A glutamate in the last strand of the target lay at the centre of the binding site, flanked by a leucine and a serine. The target was the ATP synthase F1 complex delta/epsilon subunit N-terminal domain-containing protein from Chloroflexota, and the binder was a nanobody of 124 residues. All structures and effects on binding described here came from prediction, and none from laboratory measurement.

Target sequence: MSIHIEIAVPEKSVFSASDATMVIVPGADGQLTILPGHAPLASLLSNGKLTYRSPSTEKDFLLTGGSIRVENNRVMVLADGLESE

Starting nanobody, numbered sequentially like the target rather than by an antibody scheme: QVQLVESGGSLVQPGGSLRLSCAASGRTSSINAMGWFRQAPGKEREFVAAIRSRSGKTNYADSAKGRFTLSRDNTKNTVYLQMNSLKPDDTAVYYCAAAFLGSRPMREEDVDYWGQGTQVTVSS

Folding the sequences together gives this model.
Amino acid sequence: MSIHIEIAVPEKSVFSASDATMVIVPGADGQLTILPGHAPLASLLSNGKLTYRSPSTEKDFLLTGGSIRVENNRVMVLADGLESE
Amino acid sequence: QVQLVESGGSLVQPGGSLRLSCAASGRTSSINAMGWFRQAPGKEREFVAAIRSRSGKTNYADSAKGRFTLSRDNTKNTVYLQMNSLKPDDTAVYYCAAAFLGSRPMREEDVDYWGQGTQVTVSS
């Protein structure tokens, strides 16, 4: 079972993948780790590193704020600022 | 919608200097990198230099290192490319580029907005 992740700025989606096994995000109250089957969640994001992990690869993004919503194995991230490592 | 306007392209002799500018207007809040690409006649467009909006970090193509300096003004919506020690090989149309994803280096496939280009010619 896998997670679909989408990372967007208000204007458009800038990264998406349907093979994620884990997504790690900088939640406002601390790091959040999203695995398949995660309960519904909505939270603000602080500055920090988002990690996308799949069976074959791993990718890091540096966020400067935003929000996350998790539901039905879908992770939607809206970023205020977005750079890749 | 973002609009990019370049200026400063000119004819110069080898060893000369030019300063290019690019002003961004419109909905610029989600722009996370701005930079420059160039295209010489008969060649593919290539990366020159970029700056990431949030971190302020710059990166340069090998052909530009030591000769070109990219900077931003206080508004962060205008970038400048100071080009020194110009060579005939620097002859190209220089394009301003802006991207929502601030990748290092800025990749052409990630560019969301392009300027119309400004011609730089280095010739005796």

That glutamate, E83, was contacted by binder residues R52, R54 and S55 of CDR2 and L101 of CDR3. Nearby, binder N32 and G102 hydrogen-bonded to the backbone of the same strand. A second patch, target V9, E11 and K12, met binder S30, F100 and D112. Each variant was built on the best design so far, called the reference, and compared with it.

When R52→Y + F100→Y was evaluated, it was predicted to bind about as strongly as the reference. Y52 lay against target E83 as the arginine had, and Y100 kept the phenylalanine's contacts with target V9, E11 and K12. Binder R54 gained contact with target T64, while binder L101 lost touch with E83. The tyrosines appeared tolerated together, but the starting design remained the reference.

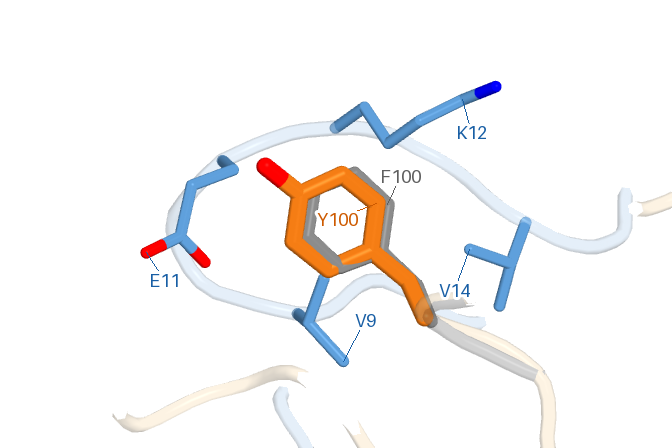
F100→Y beside target V9, E11, K12 and V14, with the old side chain gray, the new one orange and target residues blue. The close-ups each come from a single predicted structure, whose polar contacts are dashed; the text goes by what most predictions agree on, which may be fewer bonds.

For R52→H + G102→I, the predicted effect was strongly unfavorable. The variant could not be placed reliably on the target. Binder R52 had touched target E83, and G102 had formed backbone hydrogen bonds with target L82 and S84. A branched side chain may have obstructed that close approach, although the histidine could also have contributed.

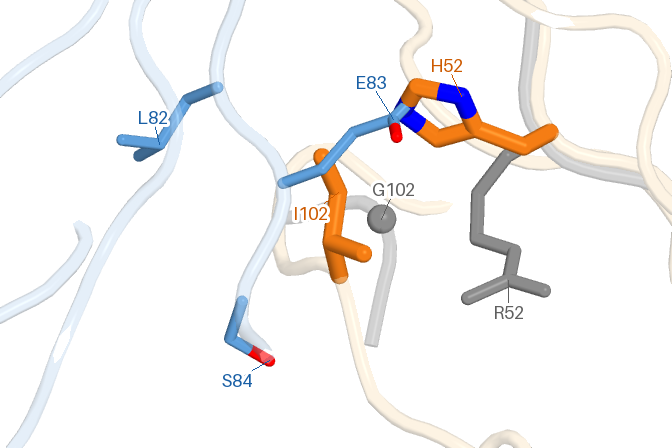
G102→I and R52→H near target L82, E83 and S84, overlaid on the earlier design's pose.

The N32→D + R54→V + F100→Y variant was expected to bind far less tightly than the reference, and its position was uncertain. Binder N32, in CDR1, had hydrogen-bonded to the backbone of target L82, and R54 to that of D80. Neither aspartate nor valine offers a side-chain donor, and both substitutions made the binder more negative beside an acidic strand. Tyrosine at 100 had already been tolerated once.

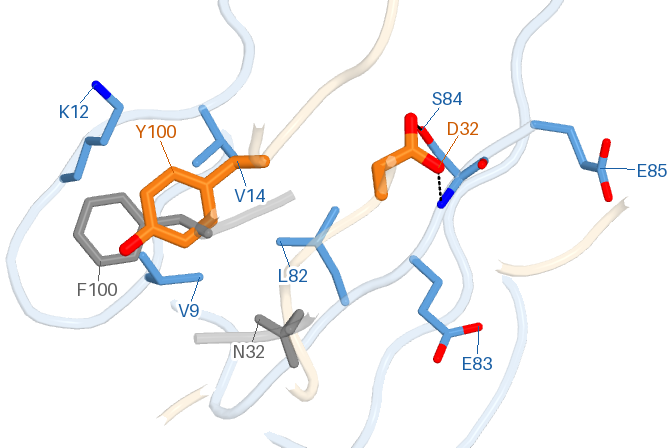
F100→Y and N32→D with target V9, K12, L82 and E83.

A binder with S30→R + R52→G + F100→V was predicted to be much weaker than the reference. No dependable complex emerged. The small S30 had touched target V9 and hydrogen-bonded to E11, a fit that arginine may have been too long to copy. Glycine and valine also removed much of the surface that had met target E83 and the V9 patch, respectively.

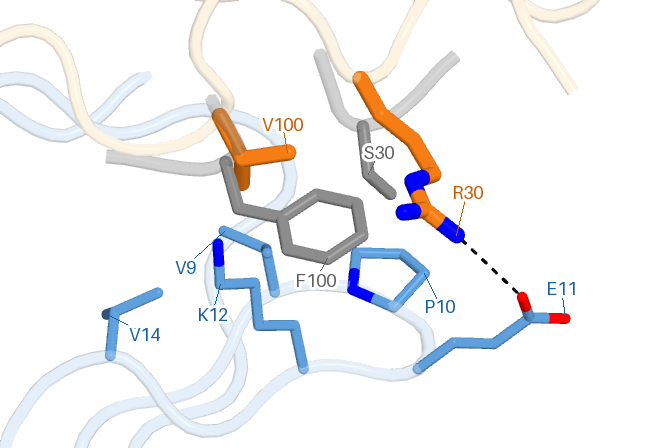
F100→V and S30→R beside target V9, P10, E11 and K12.

F100→L + S103→W + D112→S, all in CDR3, sharply lowered predicted binding. The binding mode was unresolved. Leucine lacked the flat ring that had rested on target V9, E11 and K12, and serine could not preserve the salt bridge from binder D112 to K12. Tryptophan added bulk where S103 had only grazed target S84. Any of these could have mattered.

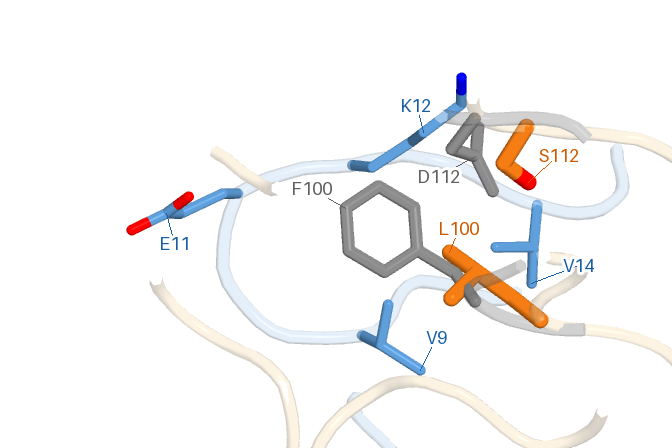
F100→L and D112→S beside target V9, E11, K12 and V14.

After S30→G + S53→L + F100→D, the modelled interface was far less stable. No convincing placement was found. Glycine removed the hydroxyl available to target E11, and leucine enlarged a CDR2 residue that had scarcely reached E83. Aspartate at 100 put a negative charge beside target V9 and E11, probably a poor exchange for an aromatic ring.

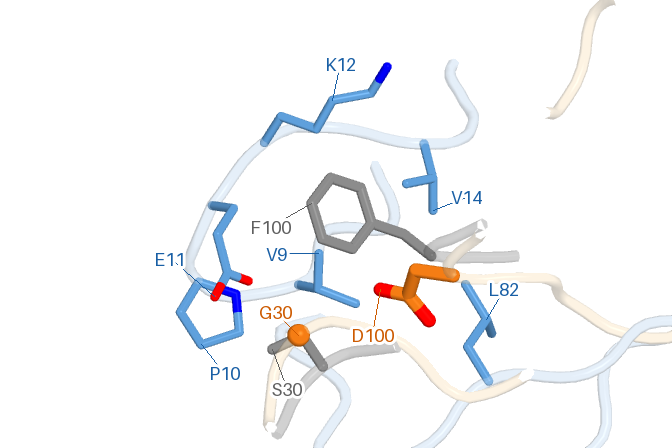
F100→D and S30→G near target V9, E11 and K12, overlaid on the earlier design's pose.

On evaluation, R54→I + F100→P was predicted to bind much more weakly than the reference. Its orientation remained in doubt. Isoleucine could not make the side-chain hydrogen bond from binder R54 to target D80. Proline removed the ring covering target V9, E11 and K12 and would also have constrained the CDR3 backbone.

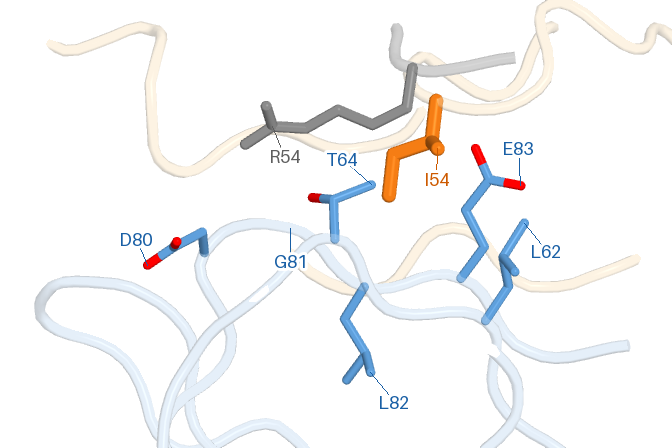
R54→I among target L62, T64, D80, G81, L82 and E83.

For R54→V + F100→Y, the binding prediction was favorable, and this variant became the reference. V54 gave up the hydrogen bond to target D80, but kept contact with G81 and E83, retained its backbone hydrogen bond to E83 and reached L62. A compact nonpolar side chain plausibly suited that leucine. Y100 kept the same partners as before, and the gain belonged to the pair. The earlier variant containing both had differed only by N32→D, so the aspartate accounted for that predicted loss.

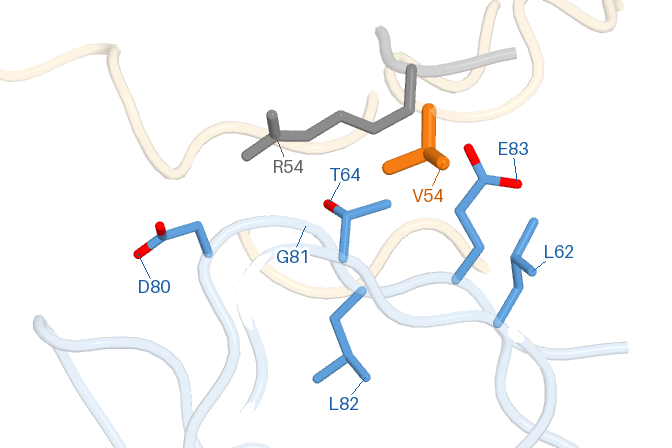
R54→V among target L62, T64, D80, G81, L82 and E83.

The N32→D + R104→K variant was expected to bind far less tightly than the new reference. It had no well-defined position on the target. Binder N32 now rested against target G81 and L82, where aspartate would bring a charge near D80 and E83. In CDR3, R104 had formed a salt bridge with target E85, and lysine kept the charge but offered less reach.

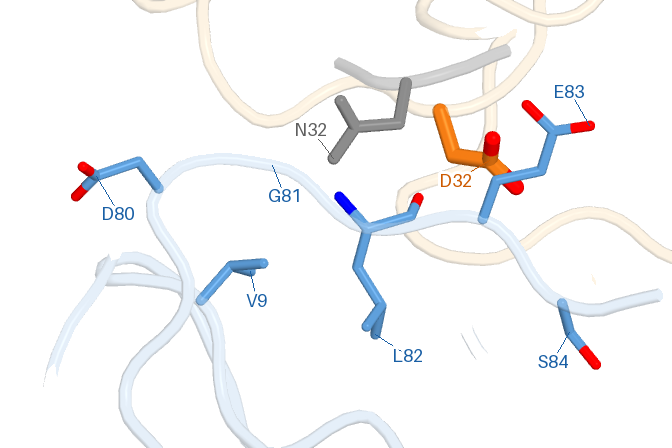
N32→D beside target V9, D80, G81, L82, E83 and S84.

A binder carrying S29→L + N32→D was predicted to be much weaker than the reference. Again the complex was poorly determined. Binder S29, in CDR1, had only brushed target E11 and D80, so it had little contact to lose. Suspicion fell more on the aspartate replacing N32 against target G81 and L82, since it had already proved costly in this background.

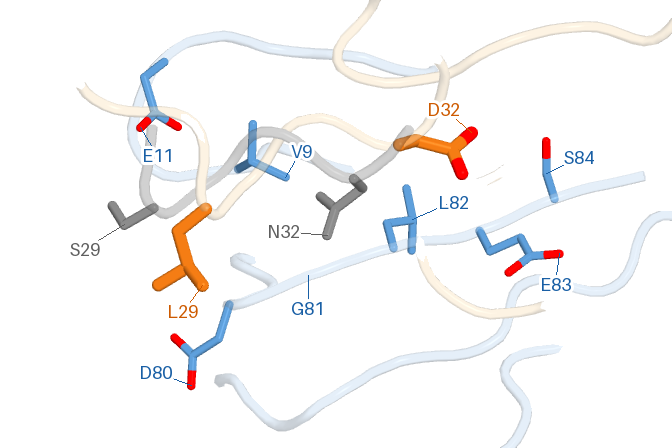
N32→D and S29→L near target E11, D80, G81, L82 and E83.

S30→E + R52→K + S53→K greatly reduced predicted binding. No trustworthy arrangement resulted. Glutamate at 30 set a like charge where serine had hydrogen-bonded to target E11. In this reference, binder R52 formed salt bridges with target E83 and E85 and a hydrogen bond to the S84 backbone, a network lysine might not reproduce. S53 had been only a marginal neighbour of E83.

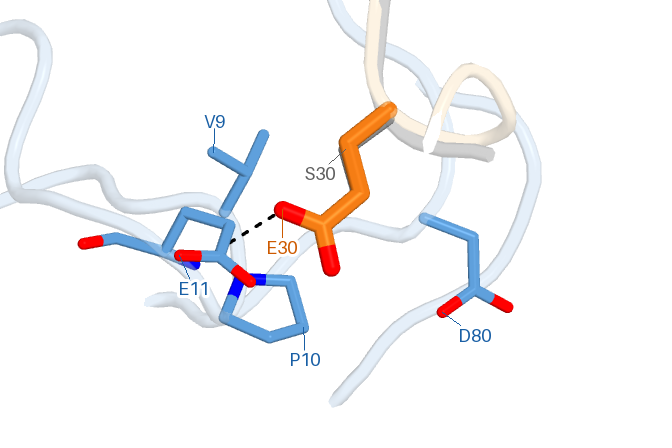
S30→E beside target V9, P10, E11 and D80.

With S30→Y + R52→I, the interface was predicted to be far less stable. The nanobody could not be positioned with confidence. Tyrosine may have been too bulky for the place S30 occupied against target V9 and E11, while isoleucine offered none of the polar interactions that R52 had made with target E83, S84 and E85.

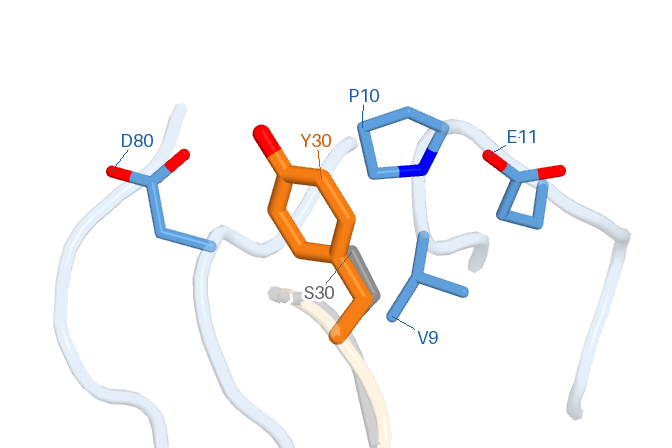
S30→Y beside target V9, P10, E11 and D80.

Evaluation of N32→D + S103→I + R104→G predicted much weaker binding than the reference. The placement was unreliable. Aspartate again replaced the neutral residue beside target G81 and L82, and glycine abolished the salt bridge from binder R104 to target E85. Isoleucine added branching where S103 had lightly touched target S84.

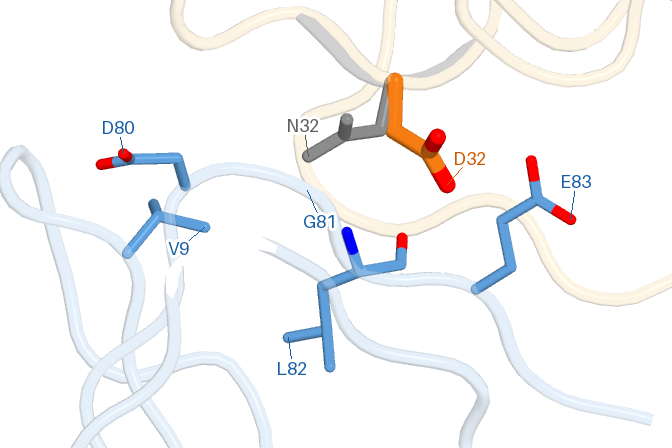
N32→D near target D80, G81, L82 and E83, overlaid on the earlier design's pose.

The predicted verdict on S53→E + G102→S + S103→D was strongly unfavorable. No clear binding mode was obtained. Binder S53 and S103 had lain at the fringes of target E83 and S84, so acids there may have been repelled by the strand. Serine at 102 also added a side chain where glycine had hydrogen-bonded to the backbone of target L82 and S84.

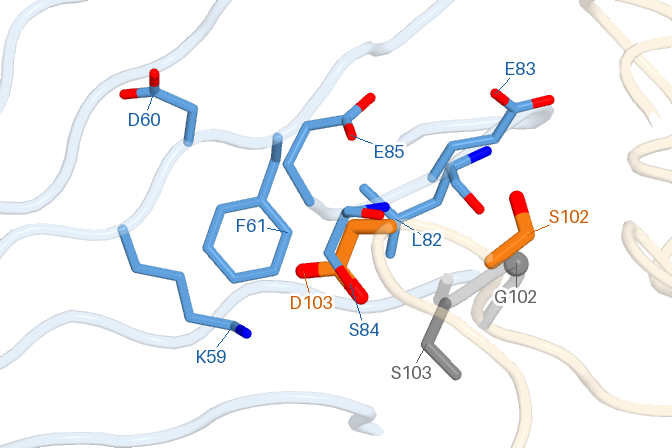
G102→S and S103→D near target F61, L82, E83, S84 and E85, overlaid on the earlier design's pose.

The S29→L + N32→D + R52→Y variant was expected to bind far more tightly than the reference, and replaced it. L29 made no lasting target contact. D32 lay against target L82 and E83, despite sharing the glutamate's charge, and Y52 rested on E83 without the arginine's salt bridges. Binder R104 now formed a salt bridge with E83, and V54 added contacts with target T64 and L82. The backbone hydrogen bonds from V54 to E83 and from G102 to L82 were lost.

Since S29→L + N32→D alone had fared so poorly, R52→Y made the difference in this background, although it had brought no gain when paired with F100→Y in the starting design. Perhaps tyrosine let R104 take over E83 and offset the nearby aspartate, but the contacts did not fully explain the reversal.

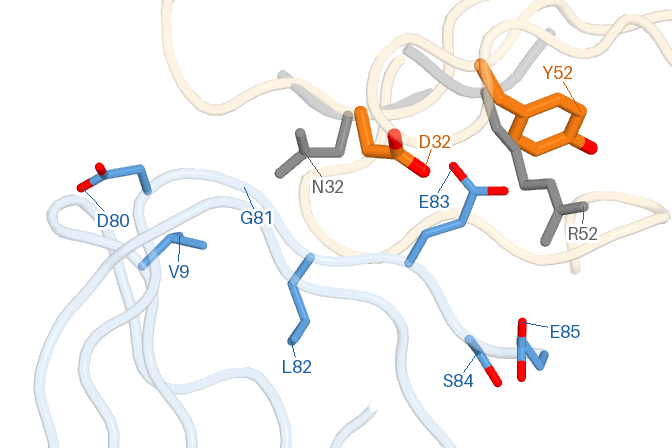
N32→D and R52→Y beside target G81, L82, E83, S84 and E85.

D32→M + V54→Q + D112→Q steeply lowered predicted binding. The complex was no longer well defined. Methionine removed the like charge near target E83 but needed more room than aspartate. Glutamine put a longer, polar group where V54 had fitted among target L62, T64 and the G81 to E83 stretch, and Q112 could not form the salt bridge with target K12. These effects could not be separated.

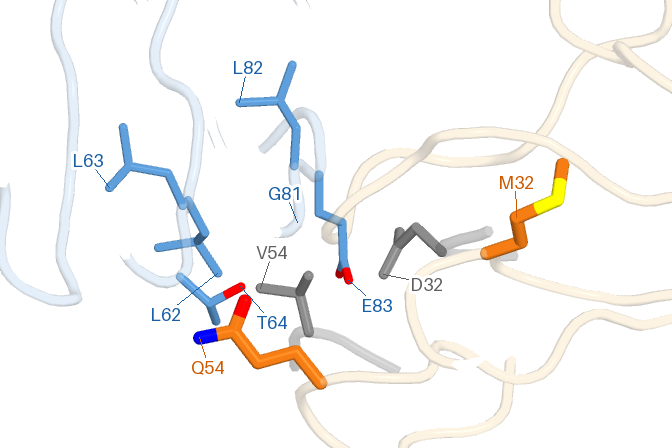
V54→Q and D32→M near target L62, T64, L82 and E83, overlaid on the earlier design's pose.

The best design therefore carried S29→L + N32→D + R52→Y + R54→V + F100→Y. Its interface was modelled with confidence, and it was predicted to bind far better than the starting nanobody.

Final sequence: QVQLVESGGSLVQPGGSLRLSCAASGRTLSIDAMGWFRQAPGKEREFVAAIYSVSGKTNYADSAKGRFTLSRDNTKNTVYLQMNSLKPDDTAVYYCAAAYLGSRPMREEDVDYWGQGTQVTVSS

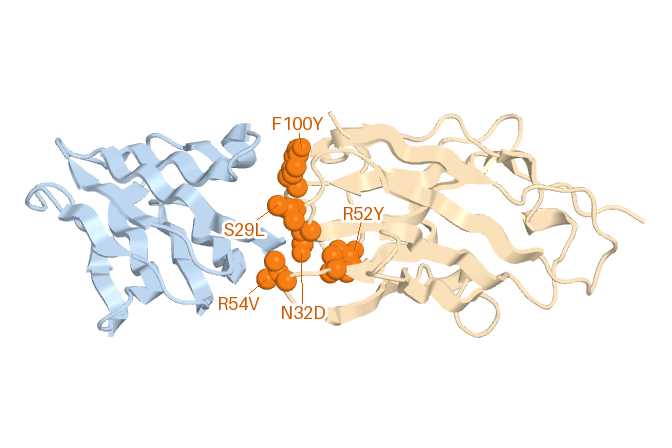
The whole final complex, with the target pale blue, the binder pale orange and side chains that differ from the start as orange spheres.

The predictions favored a binder that surrounded target E83, with an aromatic Y52 against it, S55 hydrogen-bonding to it and R104 pairing with its charge. They favored a compact nonpolar V54 beside target L62 and T64, L101 against V14, F61 and the last strand, and a glycine at 102 bonding to the S84 backbone. At the second patch, they favored a small, polar S30 for target E11, an aromatic ring at 100 across V9, E11 and K12, and an acidic D112 for K12.

The changes to avoid were nonaromatic residues at 100, side chains at 102, and replacement of S30, R104 or D112, although these were only tested alongside other substitutions. Added acids near the target's acidic strand generally accompanied large predicted losses, and aspartate at 32 was favored only in the company of L29 and Y52.